Researcher: Which surface of the target does the binder cover? The target is a DUF6894 domain-containing protein from Alphaproteobacteria, and the binder is a nanobody.

Target sequence: MPYYSFDLVVGEEFKNQGGIILEDIEVASDRADQLACELSQVKPELQQRGCAVRVTDRDQNEVYRTPLDPVPAWQR

Starting nanobody: QVQLQESGGGLVQAGGSLRLSCAASERNSSTRKVGWFRQAPGREREFLAQIGLRSGFAYYAESVKDRTTISRDNAKNTVYLEMNNLNADDTGIYFCAAEELLEYRRGEKKYYWGQGTQVTVSS

The two are predicted to dock like this:
Amino acid sequence: MPYYSFDLVVGEEFKNQGGIILEDIEVASDRADQLACELSQVKPELQQRGCAVRVTDRDQNEVYRTPLDPVPAWQR
Amino acid sequence: QVQLQESGGGLVQAGGSLRLSCAASERNSSTRKVGWFRQAPGREREFLAQIGLRSGFAYYAESVKDRTTISRDNAKNTVYLEMNNLNADDTGIYFCAAEELLEYRRGEKKYYWGQGTQVTVSS
């Protein structure tokens, strides 16, 4: 099963949040969305700085990114 | 195109519970999440909960998480919202929505909305 790593993106910096083996990118993207929501709740100041969570694969390619938003952009 | 149909609304007494269903006429393989929202008269639409269909990861709005449960039954193409201890502020139209992820790297998403189901809480 593929390995995925998760970073908190702050400006040009990447802050590793750890990695895990997950079934596929769809599951990894859900995990990233959940992590973004959790981070925005614990550290609400990050929402104002354009922060994001990114997902990288084993080869360090960025395969997914989502902004820190406790509610996804469900098109209001 | 996938169609979403909410059901389970109606008149409920204060202190009671609701159980809403969001049924898809056909499961779109690109649908990633389902969310529940509500809108009271004169107010903006409020996020309640979401669940990833593959992952099962649930996320709840802080205002309702102590009395709300979202769940899925993939075999029936249905997502459920249960909410307990209702009060008059819970009156409104409840919507489900489906999220399609169009491009993973950019996180490009598209959303499909149900027509909504009315919930009215009487005192």
């Amino acid at each position: 099963m593929p390995y995925y790593s998760f970073d908190l993106v702050v400006g040009e910096e990447f802050k590793n949040q750890g990695g895990i083996i997950l079934e596929d990118i769809e599951v990894a993207s859900d995990r990233a969305d959940q992590l973004a929501c959790e981070l925005s709740q614990v550290k609400p100041e990050l929402q104002q700085r354009g922060c994001a969570v990114r997902v990288t694969d084993r080869d360090q390619n960025e395969v997914y990114r989502t902004p820190l938003d406790p509610v996804p952009a469900w098109q209001r | 195109q996938v169609q979403l149909q909410e059901s389970g609304g109606g008149l409920v007494q204060a202190g009671g519970s609701l159980r809403l269903s969001c049924a898809a006429s056909e499961r779109n393989s690109s649908t990633r999440k389902v969310g529940w929202f509500r809108q009271a008269p004169g107010r903006e639409r409020e996020f309640l909960a979401q669940i990833g269909l593959r992952s099962g990861f649930a996320y709840y709005a802080e205002s309702v998480k102590d009395r709300t449960t979202i769940s899925r039954d993939n075999a029936k193409n249905t997502v459920y919202l249960e909410m307990n201890n209702l009060n008059a502020d819970d009156t409104g139209i409840y919507f489900c929505a489906a999220e399609e992820l169009l491009e993973y790297r950019r996180g490009e998403k598209k959303y499909y909305w149900g027509q909504g189901t009315q919930v009215t809480v009487s005192s």

Modeller: It covers an acidic helix bearing Glu26, Asp30 and Asp33, a strand around Tyr64, and a C-terminal stretch with Pro70 and Trp74. The binder's CDR1 and CDR2 loops meet the helix, CDR3 reaches the strand, and loop and framework residues surround the tryptophan. Numbering runs sequentially along each chain, not by an antibody scheme. Every structure and verdict here is computed, with no measured affinity behind it. Each variant is compared with the incumbent, the best design so far.

Researcher: If the V34M/G52F/Y111L variant were made, would it lose grip on the target?

Modeller: Yes, its predicted grip loosens. In CDR2, Phe52 reaches the target's Asp30, Asp33 and Gln34, where glycine offers almost nothing. In CDR3, Leu111 keeps target Trp74 but gives up tyrosine's hydrogen bond to the Ala73 backbone. Binder Met34, like valine, only grazes Trp74, and binder Lys33 loses its salt bridge to Asp33. No single substitution can be blamed, and the starting design stays.

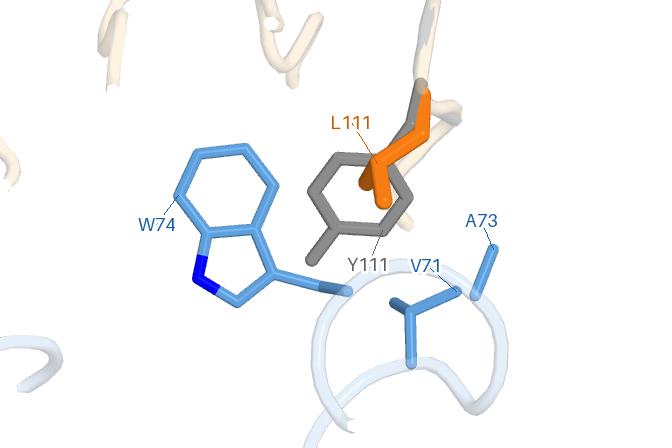
Y111L beside target Val71, Ala73 and Trp74, with the old side chain gray, the new one orange and the target's residues blue. The close-ups each come from a single predicted structure, whose polar contacts are dashed; the text goes by what most predictions agree on, which may be fewer bonds.

Researcher: Is F57W/L101S/R105K/Y111E expected to be affinity-enhancing or affinity-reducing?

Modeller: Expected to be reducing. Binder Phe57 lies against the target's Asp30 and Arg31, whereas the larger tryptophan only skims the helix. In CDR3, Ser101 loses leucine's contact with target Tyr64, Lys105 drops the hydrogen bonds to target Glu62 and Val63, and Glu111 releases target Ala73. The fit seems to thin in several places at once.

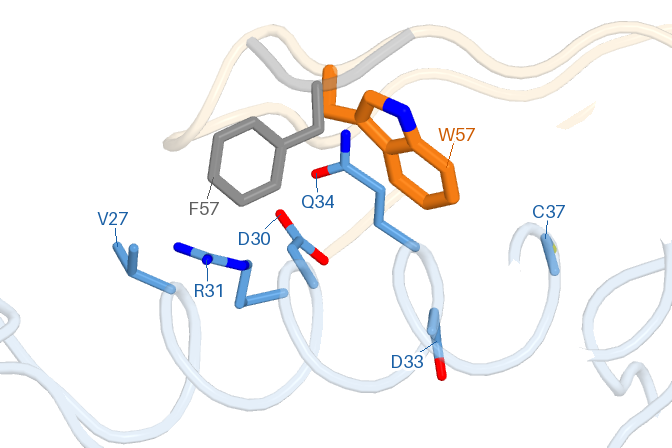
F57W near target Asp30, Arg31 and Gln34.

Researcher: Describe the predicted binding consequence of R32K/G52F/S55T.

Modeller: Improvement. The binder shifts its pose. In CDR1, Lys32 keeps arginine's bonds to the target's Ser29, Asp30 and Asp33, while trading contact with Glu26 for Tyr64. Binder Phe52 rests on Asp33, and Thr55 on Asp30, though without serine's hydrogen bond. The binder's framework Phe47 also gains target Trp74. Better seating may outweigh the lost polar contacts, and this becomes the incumbent.

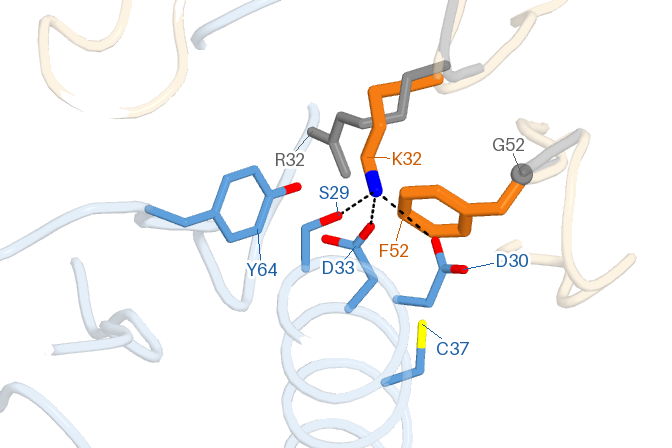
R32K and G52F with target Ser29, Asp30, Asp33 and Tyr64.

Researcher: Would K32R/F52L/K110Y likely compromise the binder's hold?

Modeller: Yes, the prediction is a weaker hold. Binder Arg32 keeps both salt bridges, Leu52 still covers target Asp33, and position 110 stays clear of the target either way. Elsewhere, binder Arg54 loses its salt bridge to target Glu26 and binder Gln50 leaves target Pro70. Other contacts form, however, so the cause is unclear.

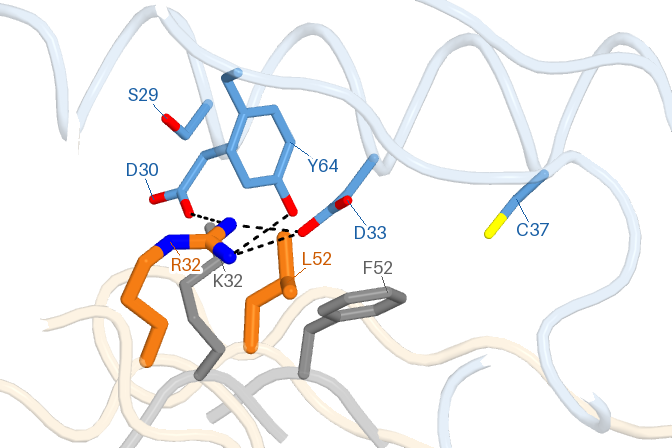
K32R and F52L with target Ser29, Asp30, Asp33 and Tyr64.

Researcher: What would you expect from V34M/G107Q/K109E/Y111H?

Modeller: Stronger binding, probably. In CDR3, Gln107 lies against target Arg65 and hydrogen-bonds to its backbone, where glycine has no lasting contact. Glu109 replaces a lysine that brushes the same arginine, perhaps easing repulsion. Binder His111 stays on target Trp74, and Met34 remains at its fringe. The credit cannot be divided, and all four are carried forward.

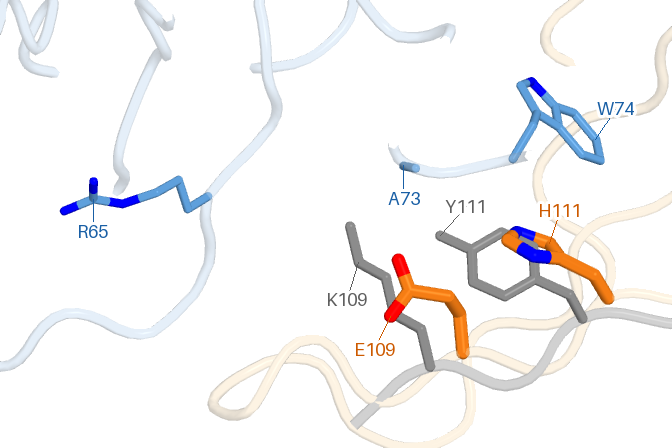
Y111H and K109E with target Arg65, Ala73 and Trp74.

Researcher: Would the M34E/R54Y variant lose grip?

Modeller: Yes, its modelled grip slackens. In CDR2, Arg54 forms salt bridges with the target's Glu26 and Asp30. Tyrosine touches both but cannot pair with their charges, which plausibly matters on such an acidic helix. Binder Glu34 is as marginal to target Trp74 as methionine, while binder Phe47 loses that ring.

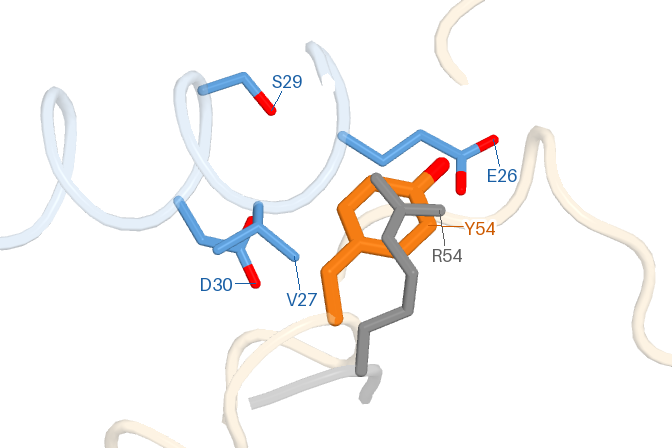
R54Y with target Glu26 and Asp30.

Researcher: Should K33N/Y59I/Q107P enhance or reduce affinity?

Modeller: It is expected to reduce it sharply. No reliable complex emerges, so only the incumbent's contacts offer clues. There, binder Lys33 leans on target Trp74, Tyr59 in CDR2 spans target Gln47 and Pro70, and Gln107 bonds to the target's Arg65 backbone. Isoleucine lacks tyrosine's reach and hydroxyl, and proline cannot donate a hydrogen bond. Either could contribute, as could shortening the lysine.

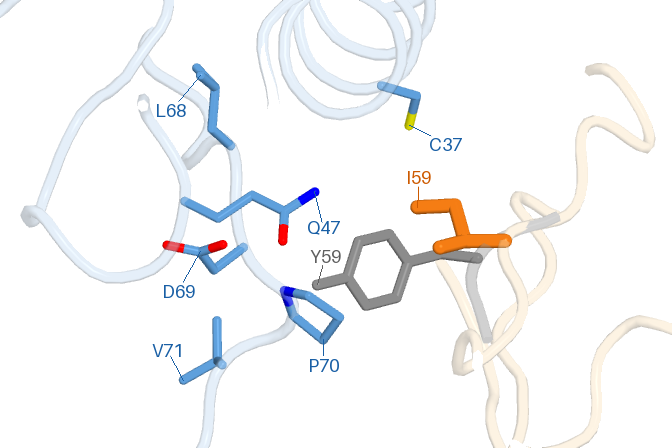
Y59I with target Cys37, Gln47 and Pro70.

Researcher: What is predicted for G35S/F52D/R54N/A97P?

Modeller: Decline, and a steep one, with no dependable placement of the binder. Aspartate at 52 would bring negative charge to where phenylalanine covers the target's Asp33 and Cys37, while Asn54 removes a positive partner for that helix. Binder Gly35 and Ala97 sit near target Trp74, so serine and proline might also disturb that site.

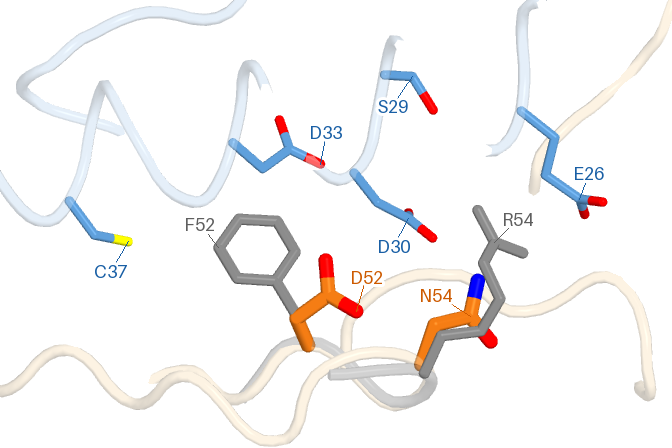
R54N and F52D with target Glu26, Asp30, Asp33 and Cys37.

Researcher: Is K33Q/A97I likely to compromise the hold?

Modeller: Yes, severely, in the prediction. Binder Lys33 and Ala97, at the base of CDR3, both press on target Trp74. Gln33 loses that contact, and Ile97 hardly reaches the ring despite its extra bulk. Binder Phe47 and Gln50 let go of it too, suggesting that the whole cradle around the tryptophan is disturbed.

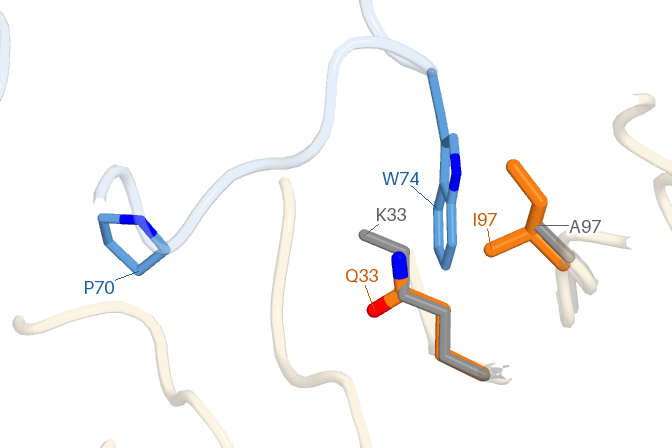
A97I and K33Q with target Pro70 and Trp74.

Researcher: What would you expect if R54A/A98M/Q107V/H111W were applied?

Modeller: Much weaker binding, most likely. Binder Ala54 forfeits arginine's salt bridges to the target's Glu26 and Asp30, and Val107 loses the hydrogen bond to target Arg65. Binder Trp111 sits on target Ala73 instead of Trp74, and Met98 loses alanine's faint contact with that ring. All three target regions give something up.

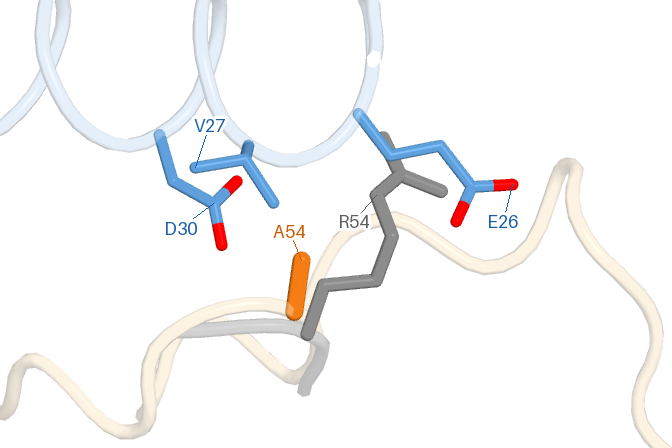
R54A with target Glu26, Val27 and Asp30.

Researcher: Would N28T/L101I/E103S loosen the grip?

Modeller: No, the computed grip tightens, though the substituted residues do little to explain it. Binder positions 28 and 103 have no lasting target contact before or after, and Ile101, like leucine, only brushes target Tyr64. Binder Gln107 moves its hydrogen bonding from target Arg65 to Glu62, so CDR3 may settle differently. Removing Glu103 might also suit an acidic target. This is the new incumbent.

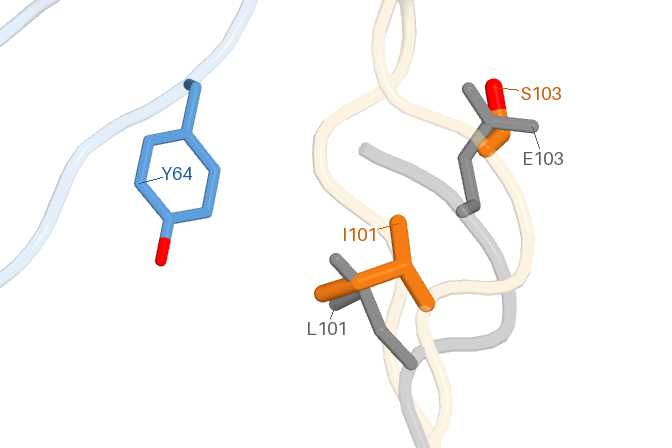
L101I and E103S with target Tyr64.

Researcher: Is K32R/T55S/H111Y expected to enhance or reduce affinity?

Modeller: Expected to reduce it greatly, although all three restore starting residues. Binder Arg32 keeps the salt bridge to target Asp33 but loses lysine's bonds to Ser29 and Asp30. Binder Ser55, a methyl group short of threonine, leaves Asp30 as well. Binder Tyr111 keeps target Trp74, while Gln107 releases target Glu62. Even conservative swaps appear able to upset this fit.

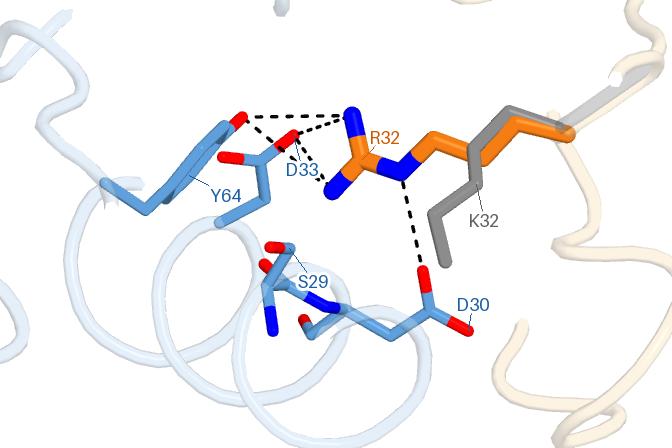
K32R with target Ser29, Asp30, Asp33 and Tyr64.

Researcher: How would you sum up the prediction for F57R/I101L/R105S/Q107M?

Modeller: A large decline, with no trustworthy pose. In the incumbent, binder Phe57 covers the target's Gln34 and Cys37, Arg105 pairs with target Asp57, and Gln107 bonds to target Glu62. The replacements remove an aromatic face, a charge and an amide from those respective sites. Binder Leu101 is tolerated in earlier incumbents, making it a less likely culprit.

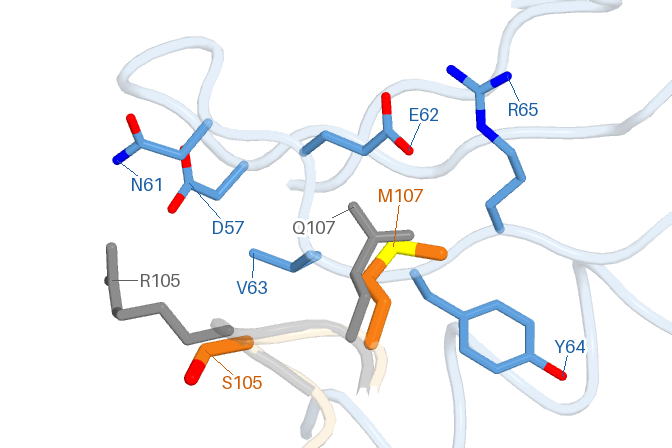
Q107M and R105S with target Asp57, Glu62 and Val63.

Researcher: Would K33Y/M34W/Y59V/Q107W put the hold at risk?

Modeller: Yes, the predicted hold is far weaker, and the binder finds no convincing position. Binder Tyr59 lies across the target's Cys37, Leu68 and Pro70 and bonds to the backbone of Pro67 and Leu68, a span valine is unlikely to cover. Large rings at binder positions 33 and 34 may crowd target Trp74, and Trp107 removes the amide facing target Glu62.

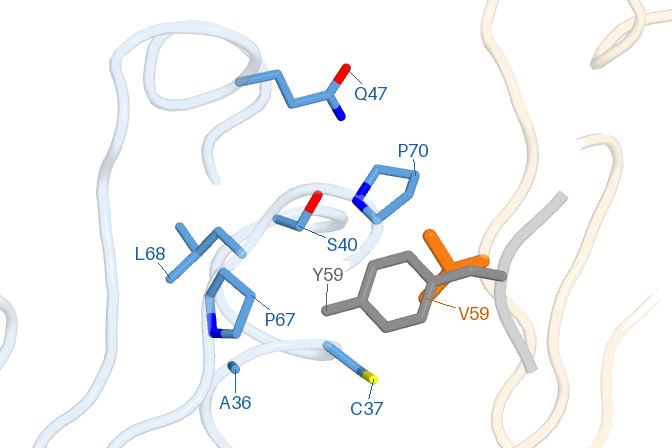
Y59V with target Cys37, Pro67, Leu68 and Pro70.

Researcher: What should I expect from T31I/H111L?

Modeller: Probably stronger binding. Binder Leu111 keeps histidine's contact with target Trp74 and adds Arg76, which also gains a salt bridge from binder Glu99. Leucine may suit the ring and the arginine's aliphatic stem. Binder position 31 has no lasting target contact either way, but an indirect effect is possible. Both substitutions enter the incumbent.

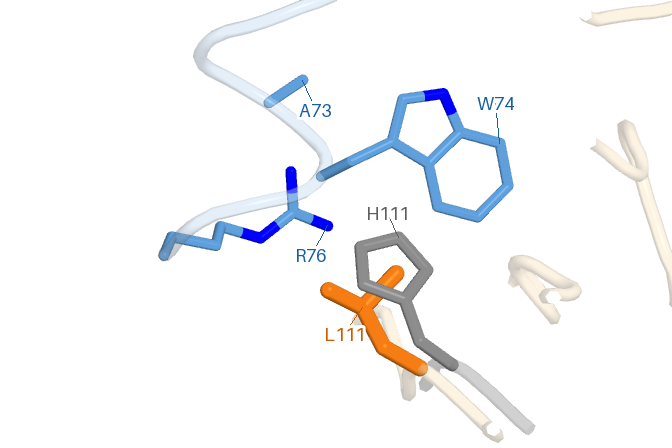
H111L with target Ala73, Trp74 and Arg76.

Researcher: If M34V/R105P were made, would the binder lose grip?

Modeller: Yes, it is predicted to. Binder Pro105 touches target Val63 but gives up arginine's salt bridge to target Asp57, and it may constrain CDR3. Binder Gln107 slides from target Glu62 toward Tyr64 and Arg65. Binder position 34 stays peripheral to target Trp74, so the contacts point more toward the proline, without isolating it.

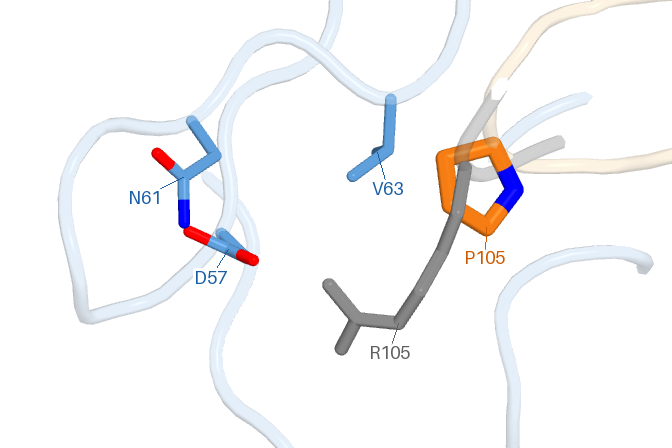
R105P with target Asp57, Asn61 and Val63.

Researcher: Is A98Y/E99D/Y104L expected to raise or lower affinity?

Modeller: Expected to lower it substantially. In CDR3, Tyr104 bridges helix and strand, touching the target's Ile25, Glu26, Ser29 and Tyr64 and hydrogen-bonding to Ser29. Leucine merely brushes target Glu62 and Val63. The shorter binder Asp99 loses glutamate's contacts with target Trp74 and Arg76, and Tyr98 finds no partner. Two anchors seem to fail together.

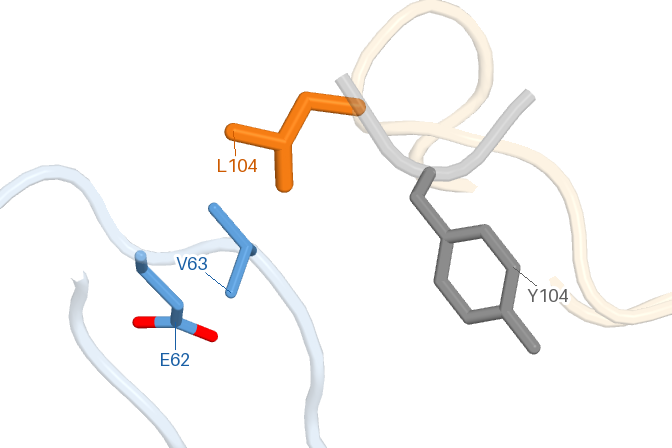
Y104L with target Glu62 and Val63.

Researcher: Describe the predicted consequence of Q50W/R54N/A98L/Y104V.

Modeller: Decline, by a wide margin, with no credible complex. Binder Trp50 would add bulk where glutamine touches target Pro70 and bonds to Trp74. Binder Asn54 cannot keep the salt bridge to target Asp30, and Val104 is probably too short for tyrosine's bridging role. Leu98 enlarges a binder alanine at the edge of Trp74. Their separate effects are unknown.

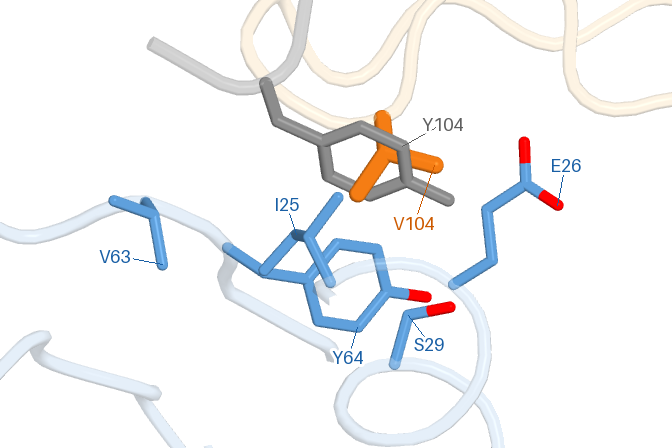
Y104V with target Ile25, Glu26, Ser29 and Tyr64.

Researcher: Which design comes out best overall?

Modeller: The incumbent that gains T31I/H111L. It carries N28T/T31I/R32K/V34M/G52F/S55T/L101I/E103S/G107Q/K109E/Y111L, has a confidently modelled interface, and is predicted to bind far better than the start. It includes all three substitutions of the losing first variant, so their value apparently depends on their surroundings.

Final nanobody: QVQLQESGGGLVQAGGSLRLSCAASERTSSIKKMGWFRQAPGREREFLAQIFLRTGFAYYAESVKDRTTISRDNAKNTVYLEMNNLNADDTGIYFCAAEEILSYRRQEEKLYWGQGTQVTVSS

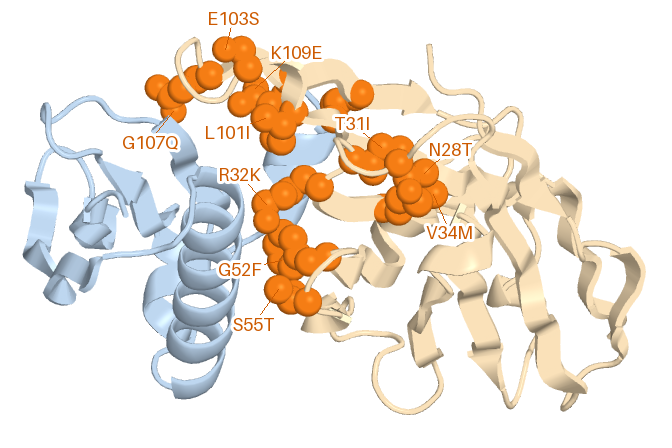
The whole final complex, with the target pale blue, the binder pale orange and side chains that differ from the start as orange spheres.

Researcher: What does this target want from a binder?

Modeller: On the acidic helix, the predictions favor positive charge: binder Lys32 for the target's Asp30 and Asp33, and Arg54 for Asp30. Binder Phe52, Thr55 and Phe57 supply close packing alongside. Binder Tyr104 links that helix to target Tyr64, and Tyr59 links it to target Leu68 and Pro70, both roles suiting a long aromatic with a hydroxyl.

Around target Trp74, they favor a snug cradle of binder Lys33, Phe37, Phe47, Gln50, a small Ala97, Glu99 and Leu111. At the edges, binder Glu99 and Glu109 pair with target Arg76, Arg105 pairs with target Asp57, and Gln107 lies against target Glu62 and Val63.

They disfavor removing the binder's positive charge at 54 or 105, returning to arginine at 32, shrinking Tyr59 or Tyr104, and adding bulk at 97 or 98. Since every variant changes several residues, these preferences are inferred from combinations.